Side-chain replacements in a nanobody directed at an actinomycete esterase

A loop tryptophan, accompanied by a phenylalanine and a tyrosine from other loops, gives this site on an actinomycete esterase its aromatic character. The binder is a nanobody (VHH), numbered sequentially along its chain. All structures and binding effects described here are computed predictions, not measurements.

Target sequence: MVLIHGNAGASVEGIWFPYLRRELEALGAEVVAETFPDPIKGRMRYWLPYLTDVIRPDERTVVVGHSSGALAAFRYAERAPLLGTFAVAGHHTDCGFELERRSGFFDEPWDWAAIRANQRFIEQFHSKDDPWVPFEVAEELHALTGSTFTALDGMGHFGSYDQRMDTFPELLAALRRRLAAPGPAAPTPPGEAP

Starting binder sequence: DVQLVESGGGSVQAGGSLRLSCAASGRTSDIALMAWFRQAPGKEREFVVAIILPRGYTSYADSVKGRFTISVDNAKDTVYLQMNSLKPEDTAVYYCAASLGPSIDSGLFDYWGLGTQVTVSS

The two are predicted to dock like this:
Amino acid sequence: MVLIHGNAGASVEGIWFPYLRRELEALGAEVVAETFPDPIKGRMRYWLPYLTDVIRPDERTVVVGHSSGALAAFRYAERAPLLGTFAVAGHHTDCGFELERRSGFFDEPWDWAAIRANQRFIEQFHSKDDPWVPFEVAEELHALTGSTFTALDGMGHFGSYDQRMDTFPELLAALRRRLAAPGPAAPTPPGEAP
Amino acid sequence: DVQLVESGGGSVQAGGSLRLSCAASGRTSDIALMAWFRQAPGKEREFVVAIILPRGYTSYADSVKGRFTISVDNAKDTVYLQMNSLKPEDTAVYYCAASLGPSIDSGLFDYWGLGTQVTVSS
């Protein structure tokens, strides 16, 4: 299990990450929860090599990415296998923010076919009232990834300057279901058969 | 780097108004979020209001909704806090803060001003 925080000076000691680590470790999961280099800007040229060269997730690894953390997970999944990704407030566009535009994560087209093929599942959590990542961006990401999509309301960005969020039971429940599953299956777009 | 300078603080009677300004300078194009916080004597610093600059989204603490309004100039490097119907409990040092992206905790803002005193007498 790998936890990836967002940019703007976030860390794995904030929001629901300590809660998630504690609960997952109690279930016997090995949890990697490290603050990434370049945590204020969250640039791809630092975050992606940290995944590929330091953390080195593999086909048995579930990644939980919050916001920019989901960008890092998807760019990794273009290149190497994962078990699956939980994208919390995830996005695939810069959403009009200069920091995001300059991060490097959007400099190349996304290879969604590779992202889907390199993992067994993609789960997505998004709140309709997210003021940073518009819900239509989440809907587009859902269509592109074929994710299992949990839409919530009133959760904002799942922890923010104006709304502290120390626990996330819905995410934990979804993680428990995926960790209890006996055999992985590739993500399937809604309404399709393999 | 970004520097933030507050102005407009002072003393006013309850029911009065004040307008605070926060001027940002330096690498301001990277700023995504500007906010006001306040700290009263003997209390923890608390969130007052924020604006997400590219989208214009504003959020207010419940204690100031309807009385305070945040706005920004055309260049988006100066934010204003219009404070109306002031109460003695609004007495505090008001701090301007800025972040390059979504801050997940009030303590994670990247840049802070030195603060401006607001005093509301009964």

In the starting model, binder A32, L33 and I52 lie against target W132, with target F97 and Y161 alongside. Binder D30 forms a salt bridge with target R102, and binder S59 hydrogen bonds to target Y161 and D162. Each variant is built on and compared with the parent sequence, the best design up to that point. Replacements are always in the binder.

(1) According to the prediction, P54K+R55N makes the binder better at holding the target. In CDR2, K54 keeps the proline's contact with target F97 and also reaches G96. N55 gives up the arginine's packing on target P134 but retains the hydrogen bond to the P131 backbone, which a short amide can evidently supply. The individual contributions are unresolved, and both replacements enter the parent sequence.

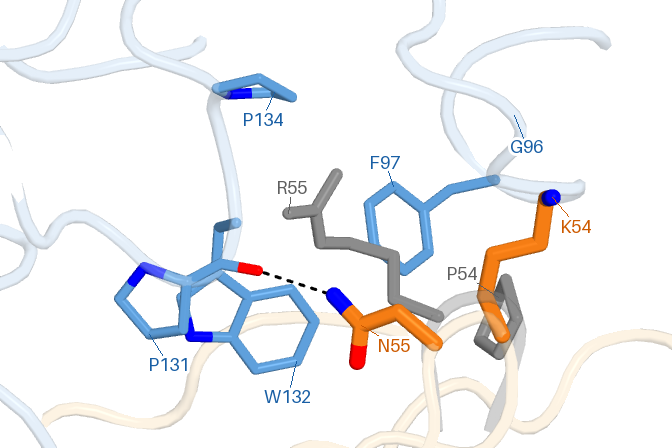
P54K+R55N near target G96, F97, P131 and P134, with old side chains gray, new ones orange and target residues blue. Here and below, any dashes link polar atoms that lie close in one sampled model; a bond that most other predictions lack is treated as absent in the text.

(2) The binder is modified through I104L, and its predicted affinity holds steady. This CDR3 leucine still packs on target A10 and I15 but loses the isoleucine's contacts with G14 and G159, which appear dispensable. The parent sequence is unchanged.

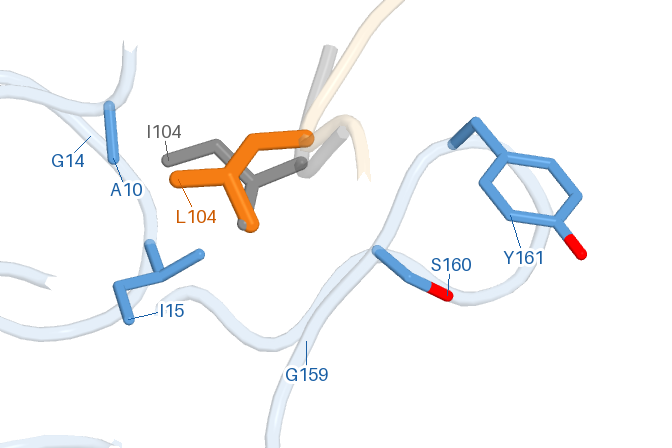
I104L near target A10, G14, I15 and G159.

(3) Following L33W, predicted binding is reduced. The CDR1 leucine lies against target W132 and Y161, whereas tryptophan keeps W132 and trades Y161 for D162. Binder A50 also loses Y161, although binder I104 gains a backbone hydrogen bond to target R164. The indole probably fits poorly between the target's rings, and L33 is retained.

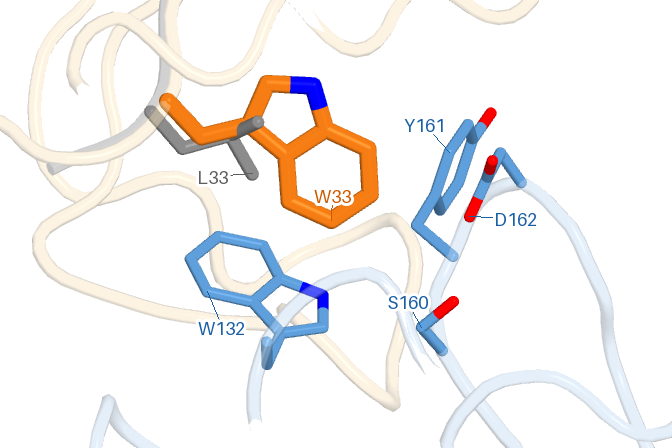
L33W near target W132, Y161 and D162.

(4) With D30Q+N55Y+S59L, the target is expected to be bound far less well than by the parent sequence. No reliable pose emerges, so the new contacts are unknown. The replacements remove the charge that pairs with target R102, the amide that bonds to the P131 backbone and the hydroxyl that bonds to D162. Any of these losses could matter, and none of the replacements is kept.

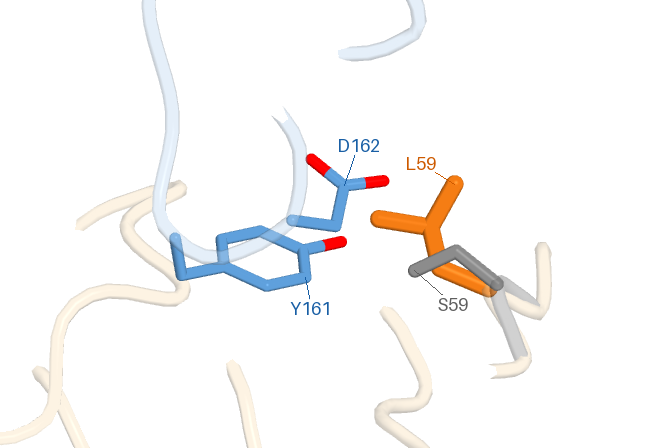
S59L near target Y161 and D162, with the variant overlaid on the earlier pose.

(5) Engineered into the parent sequence, Y57E+G101P greatly loosens predicted binding. The model cannot place the binder with confidence. In the parent, Y57 packs on target P131, and G101 in CDR3 only grazes target A8, L99 and W132. Glutamate may be a poor partner for the nonpolar P131, or proline may force an unsuitable bend on CDR3. The variant is discarded.

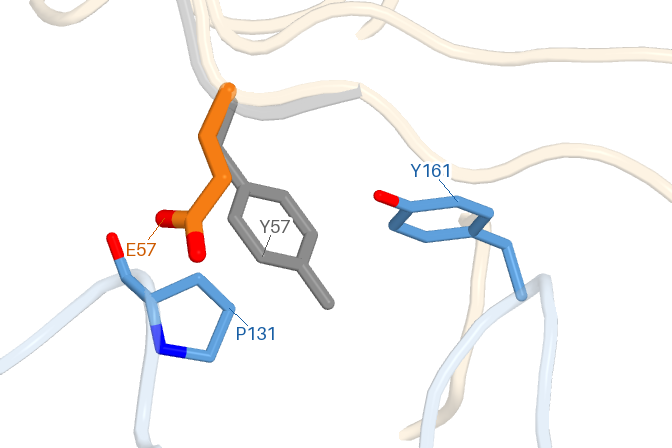
Y57E near target P131 and Y161, with the variant overlaid on the earlier pose.

(6) Once L33F+G101P is made, the binder is expected to grip the target far more loosely than the parent sequence does. Again there is no dependable pose. The recurrence casts suspicion on proline at binder position 101, but phenylalanine could also crowd target W132 and Y161, where leucine fits. Neither is adopted.

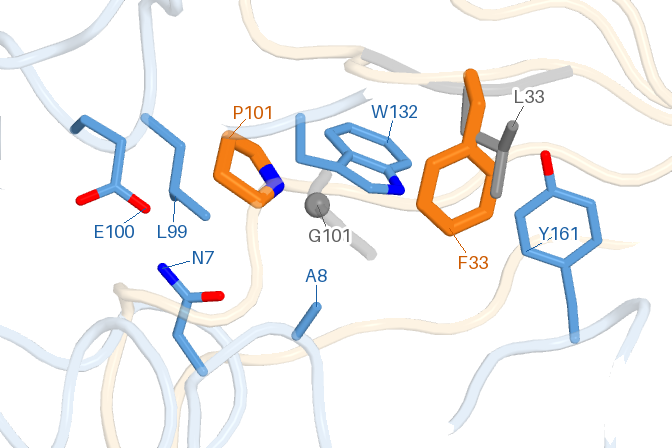
L33F+G101P near target A8, L99, W132 and Y161, with the variant overlaid on the earlier pose.

(7) The prediction is that D110H makes the binder better at holding the target. The CDR3 aspartate hardly reaches target A8 and I40, while histidine packs against both. A largely neutral ring plausibly suits these nonpolar side chains better than a carboxylate, which is costly to withdraw from water. H110 joins the parent sequence.

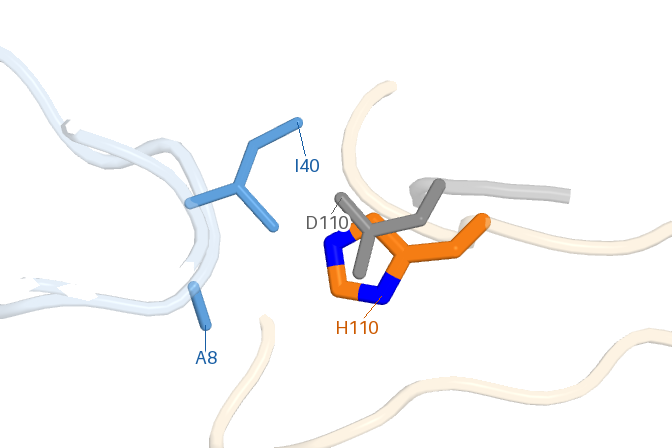
D110H near target A8 and I40.

(8) The binder is modified through L100E+I104L, and its predicted affinity rises. Binder E100 exchanges the leucine's packing on target L99 for a salt bridge with R102. Binder position 104 moves from target A10 and I15 to Y161 and D162. Binder I52 and Y57 gain contact with target Y161 as binder F47 and A50 lose it, and Y57 also reaches target D162. Since I104L alone is neutral in variant 2, the salt bridge is the likelier cause, though the replacements may cooperate. Both are carried forward.

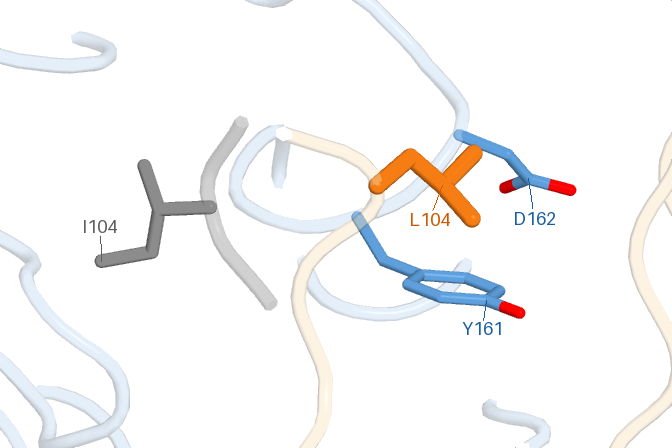
I104L near target Y161 and D162, with the old binder overlaid on the new pose.

(9) Following I52L+L104V, modelled binding is reduced. Binder L52 keeps target F97, P131 and W132 but loses Y161, and V104 leaves Y161 and D162 for A10 and I15. Binder Y57 also loses target Y161 and D162, which binder F47 now contacts. Much of the arrangement seen in variant 8 is undone, suggesting that aliphatic shape matters at one or both positions. The parent sequence stands.

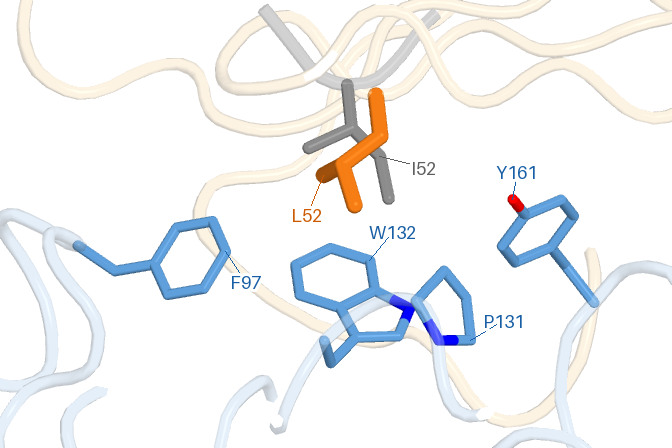
I52L near target F97, P131, W132 and Y161.

(10) With N55V+S59Y, the target is predicted to be bound far less well than by the parent sequence. Valine has no polar side-chain group to offer the target P131 backbone and scarcely contacts that residue. Binder Y59 packs on target Y161 and D162 but lacks the serine's hydrogen bond to D162, and binder Y57 loses both residues. Added packing apparently cannot offset the lost hydrogen bonds. Neither replacement is kept.

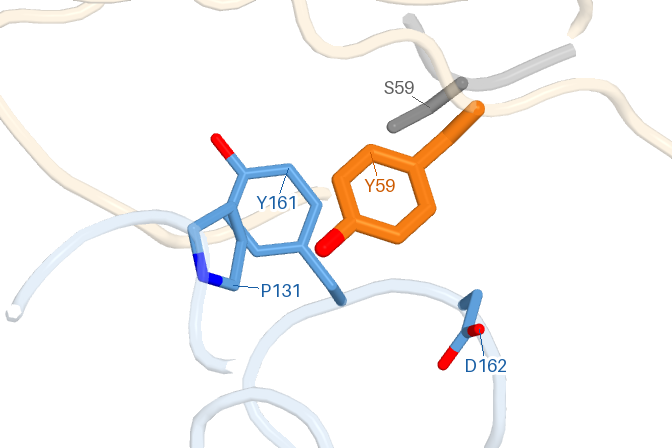
S59Y near target P131, Y161 and D162.

(11) Introduced into the parent sequence, Y57H+G107A preserves predicted binding. Histidine still packs on target P131 but gives up the tyrosine's contacts with Y161 and D162, including a hydrogen bond to the latter. Binder position 107 has no lasting target contact as glycine or alanine. The smaller ring seems sufficient, but the parent sequence stays as it is.

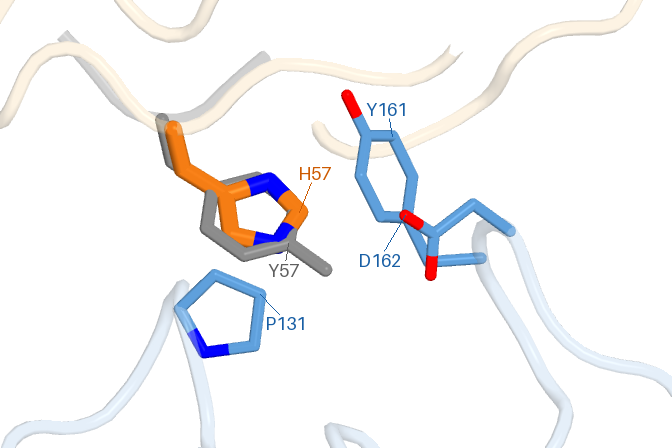
Y57H near target P131, Y161 and D162.

(12) Once L53P+Y57H+G107A is made, the binder is expected to grip the target more tightly than the parent sequence does. H57 and A107 behave as in variant 11, so the comparison credits L53P, at least in their company. Contacts do not explain the gain, because neither leucine nor proline at position 53 steadily touches the target. Proline may stiffen CDR2 in a useful shape. All three replacements are carried forward.

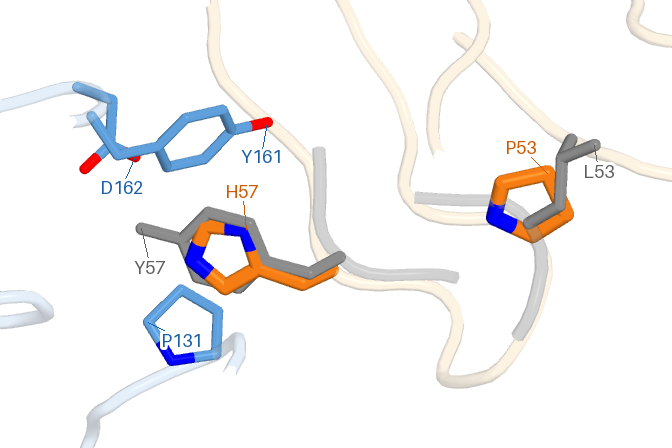
L53P and Y57H, with target P131, Y161 and D162.

(13) According to the prediction, D30N+I52A+S103T makes the binder much worse at holding the target. N30 loses the salt bridge to target R102. A52 keeps only W132 from the isoleucine's contacts with target F97, P131, W132 and Y161. Binder A32 and L33 also lose target W132, and binder S59 loses its hydrogen bond. T103 adds packing and a hydrogen bond to the target A8 backbone, but this probably counts for little against the weakened aromatic core and lost charge pair. The variant is dropped.

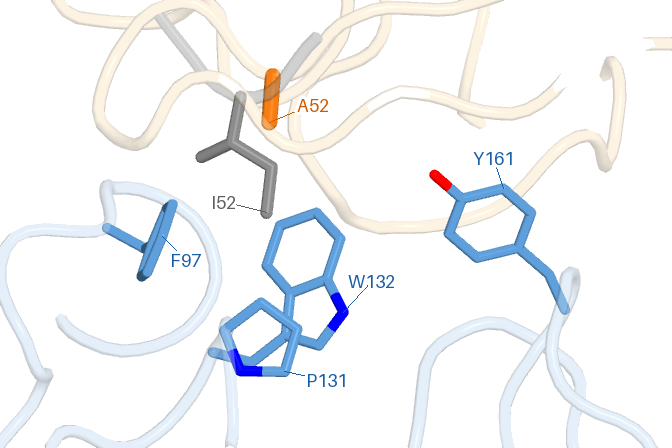
I52A near target F97, P131, W132 and Y161.

(14) The binder is modified through S59K+P102H, and its predicted affinity falls. Binder K59 hydrogen bonds to the backbone of target D162, with no salt bridge despite their opposite charges, and binder L104 loses its packing on D162. Binder H102 keeps the proline's contacts with target A8 and W132 and adds a hydrogen bond to N7. The contacts give no clear explanation, although lysine's length or the loss of proline's rigidity could contribute. Neither replacement is adopted.

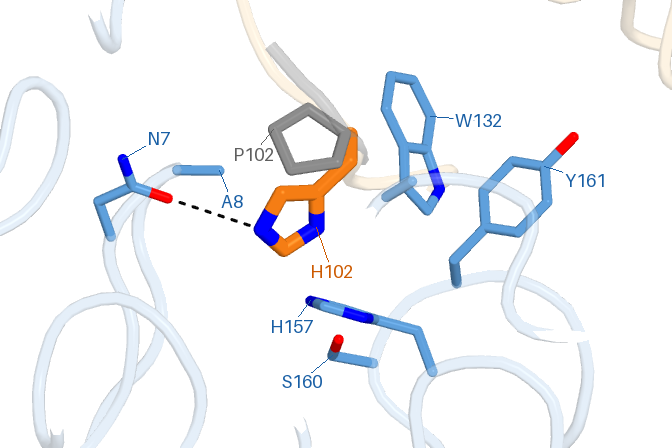
P102H near target N7, A8 and W132.

(15) Following L33Y, predicted binding is sharply reduced. Tyrosine keeps target W132 but loses Y161, and binder R27 comes close to the like-charged target R102. Together with variant 3, this suggests that an aromatic ring cannot bridge target W132 and Y161 as leucine does. L33 remains.

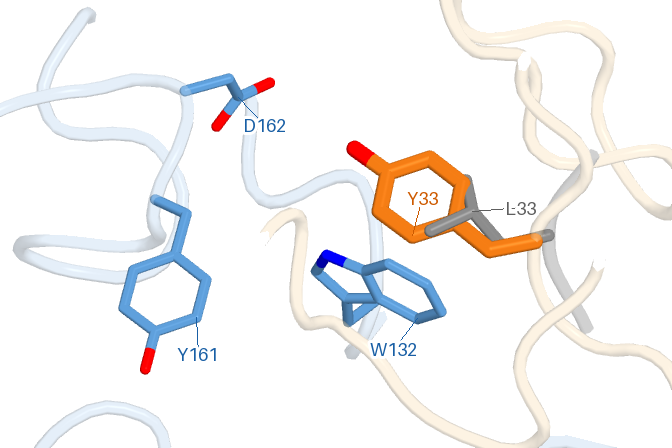
L33Y near target W132, Y161 and D162.

(16) With H57V+S59Y, the target is expected to be bound far less well than by the parent sequence. Valine preserves the packing on target P131. Binder Y59 again replaces the hydrogen bond to target D162 with packing on Y161 and D162, and binder L33 loses Y161. The resemblance to variant 10 points to S59Y, although it is never tested alone. The parent sequence is retained.

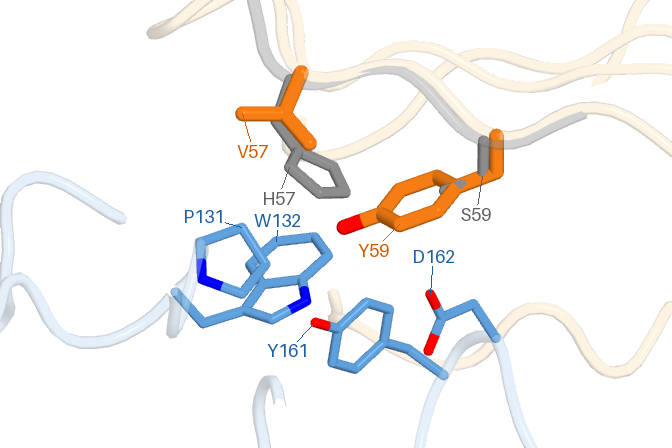
H57V+S59Y near target P131, Y161 and D162.

(17) Engineered into the parent sequence, L33V+G101I leaves predicted binding about the same. The shorter V33 loses target W132 and only brushes Y161, while binder A32 loses target F97. In place of the glycine's marginal contacts, I101 packs on target A8, I40 and L99. A nonpolar gain in CDR3 may balance a loss in CDR1. The pair is not carried forward.

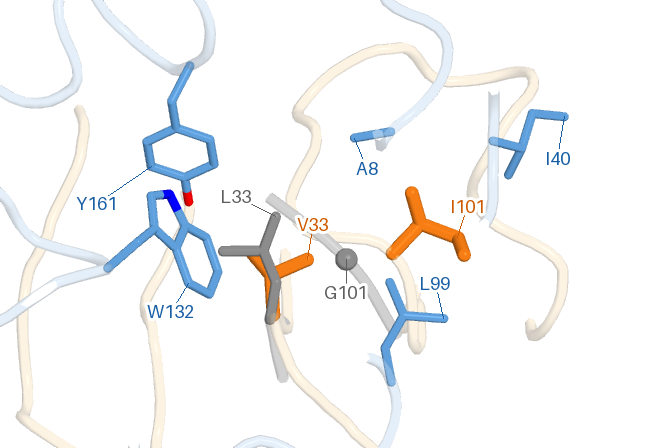
L33V+G101I near target A8, I40, L99, W132 and Y161.

(18) Once K54E+G101L+L108Y is made, the binder is predicted to grip the target more loosely than the parent sequence does. E54 keeps target F97 but loses G96. L101 packs on target I40 and L99, and Y108 adds G9 to the leucine's contact with I40. The extra packing leaves the decline unexplained, though a negative charge near the acidic target E98 is one possible cost. The variant is not kept.

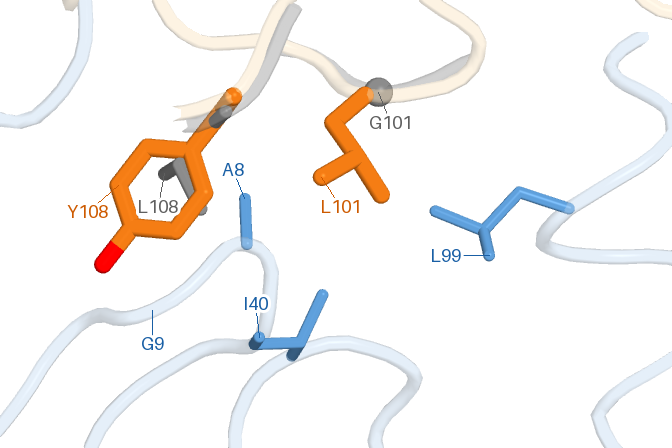
G101L and L108Y near target A8, G9, I40 and L99.

The best design overall is variant 12, which carries L53P+P54K+R55N+Y57H+L100E+I104L+G107A+D110H. It has a confidently modelled interface and is predicted to bind far better than the starting design.

Final binder sequence: DVQLVESGGGSVQAGGSLRLSCAASGRTSDIALMAWFRQAPGKEREFVVAIIPKNGHTSYADSVKGRFTISVDNAKDTVYLQMNSLKPEDTAVYYCAASEGPSLDSALFHYWGLGTQVTVSS

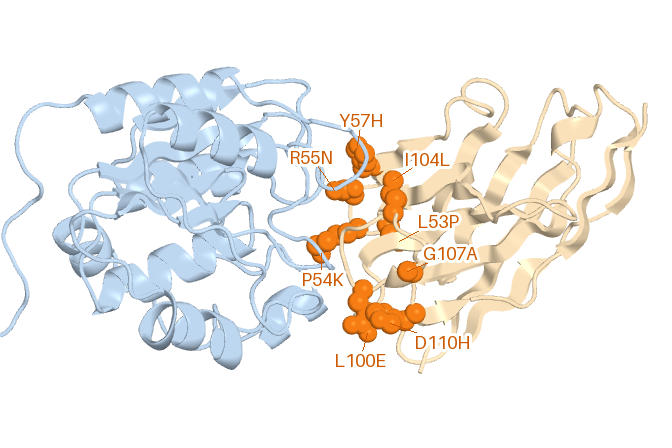
The final complex, with the target pale blue, the binder pale orange and side chains that differ from the start as orange spheres.

For this target, the predictions favor compact nonpolar side chains against the aromatic F97, W132 and Y161, supplied by binder A32, L33, I52, P102 and L104. Around this core they favor acidic residues at binder positions 30 and 100 facing target R102, and short polar residues at 55 and 59 bonding to the target P131 backbone and D162. Lysine at binder position 54 and tyrosine or histidine at 57 complete the CDR2 surface. Proline at 53 and histidine at 110 also improve predicted binding, although neither is among the final model's steady contacts.

The clearest feature to avoid is an aromatic side chain at binder position 33. The predictions also disfavor larger residues at 59, hydrophobic ones at 55, proline at 101, and the loss of I52 or D30, though that evidence comes only from combined replacements. Added packing or hydrogen bonding elsewhere does not by itself assure better predicted binding.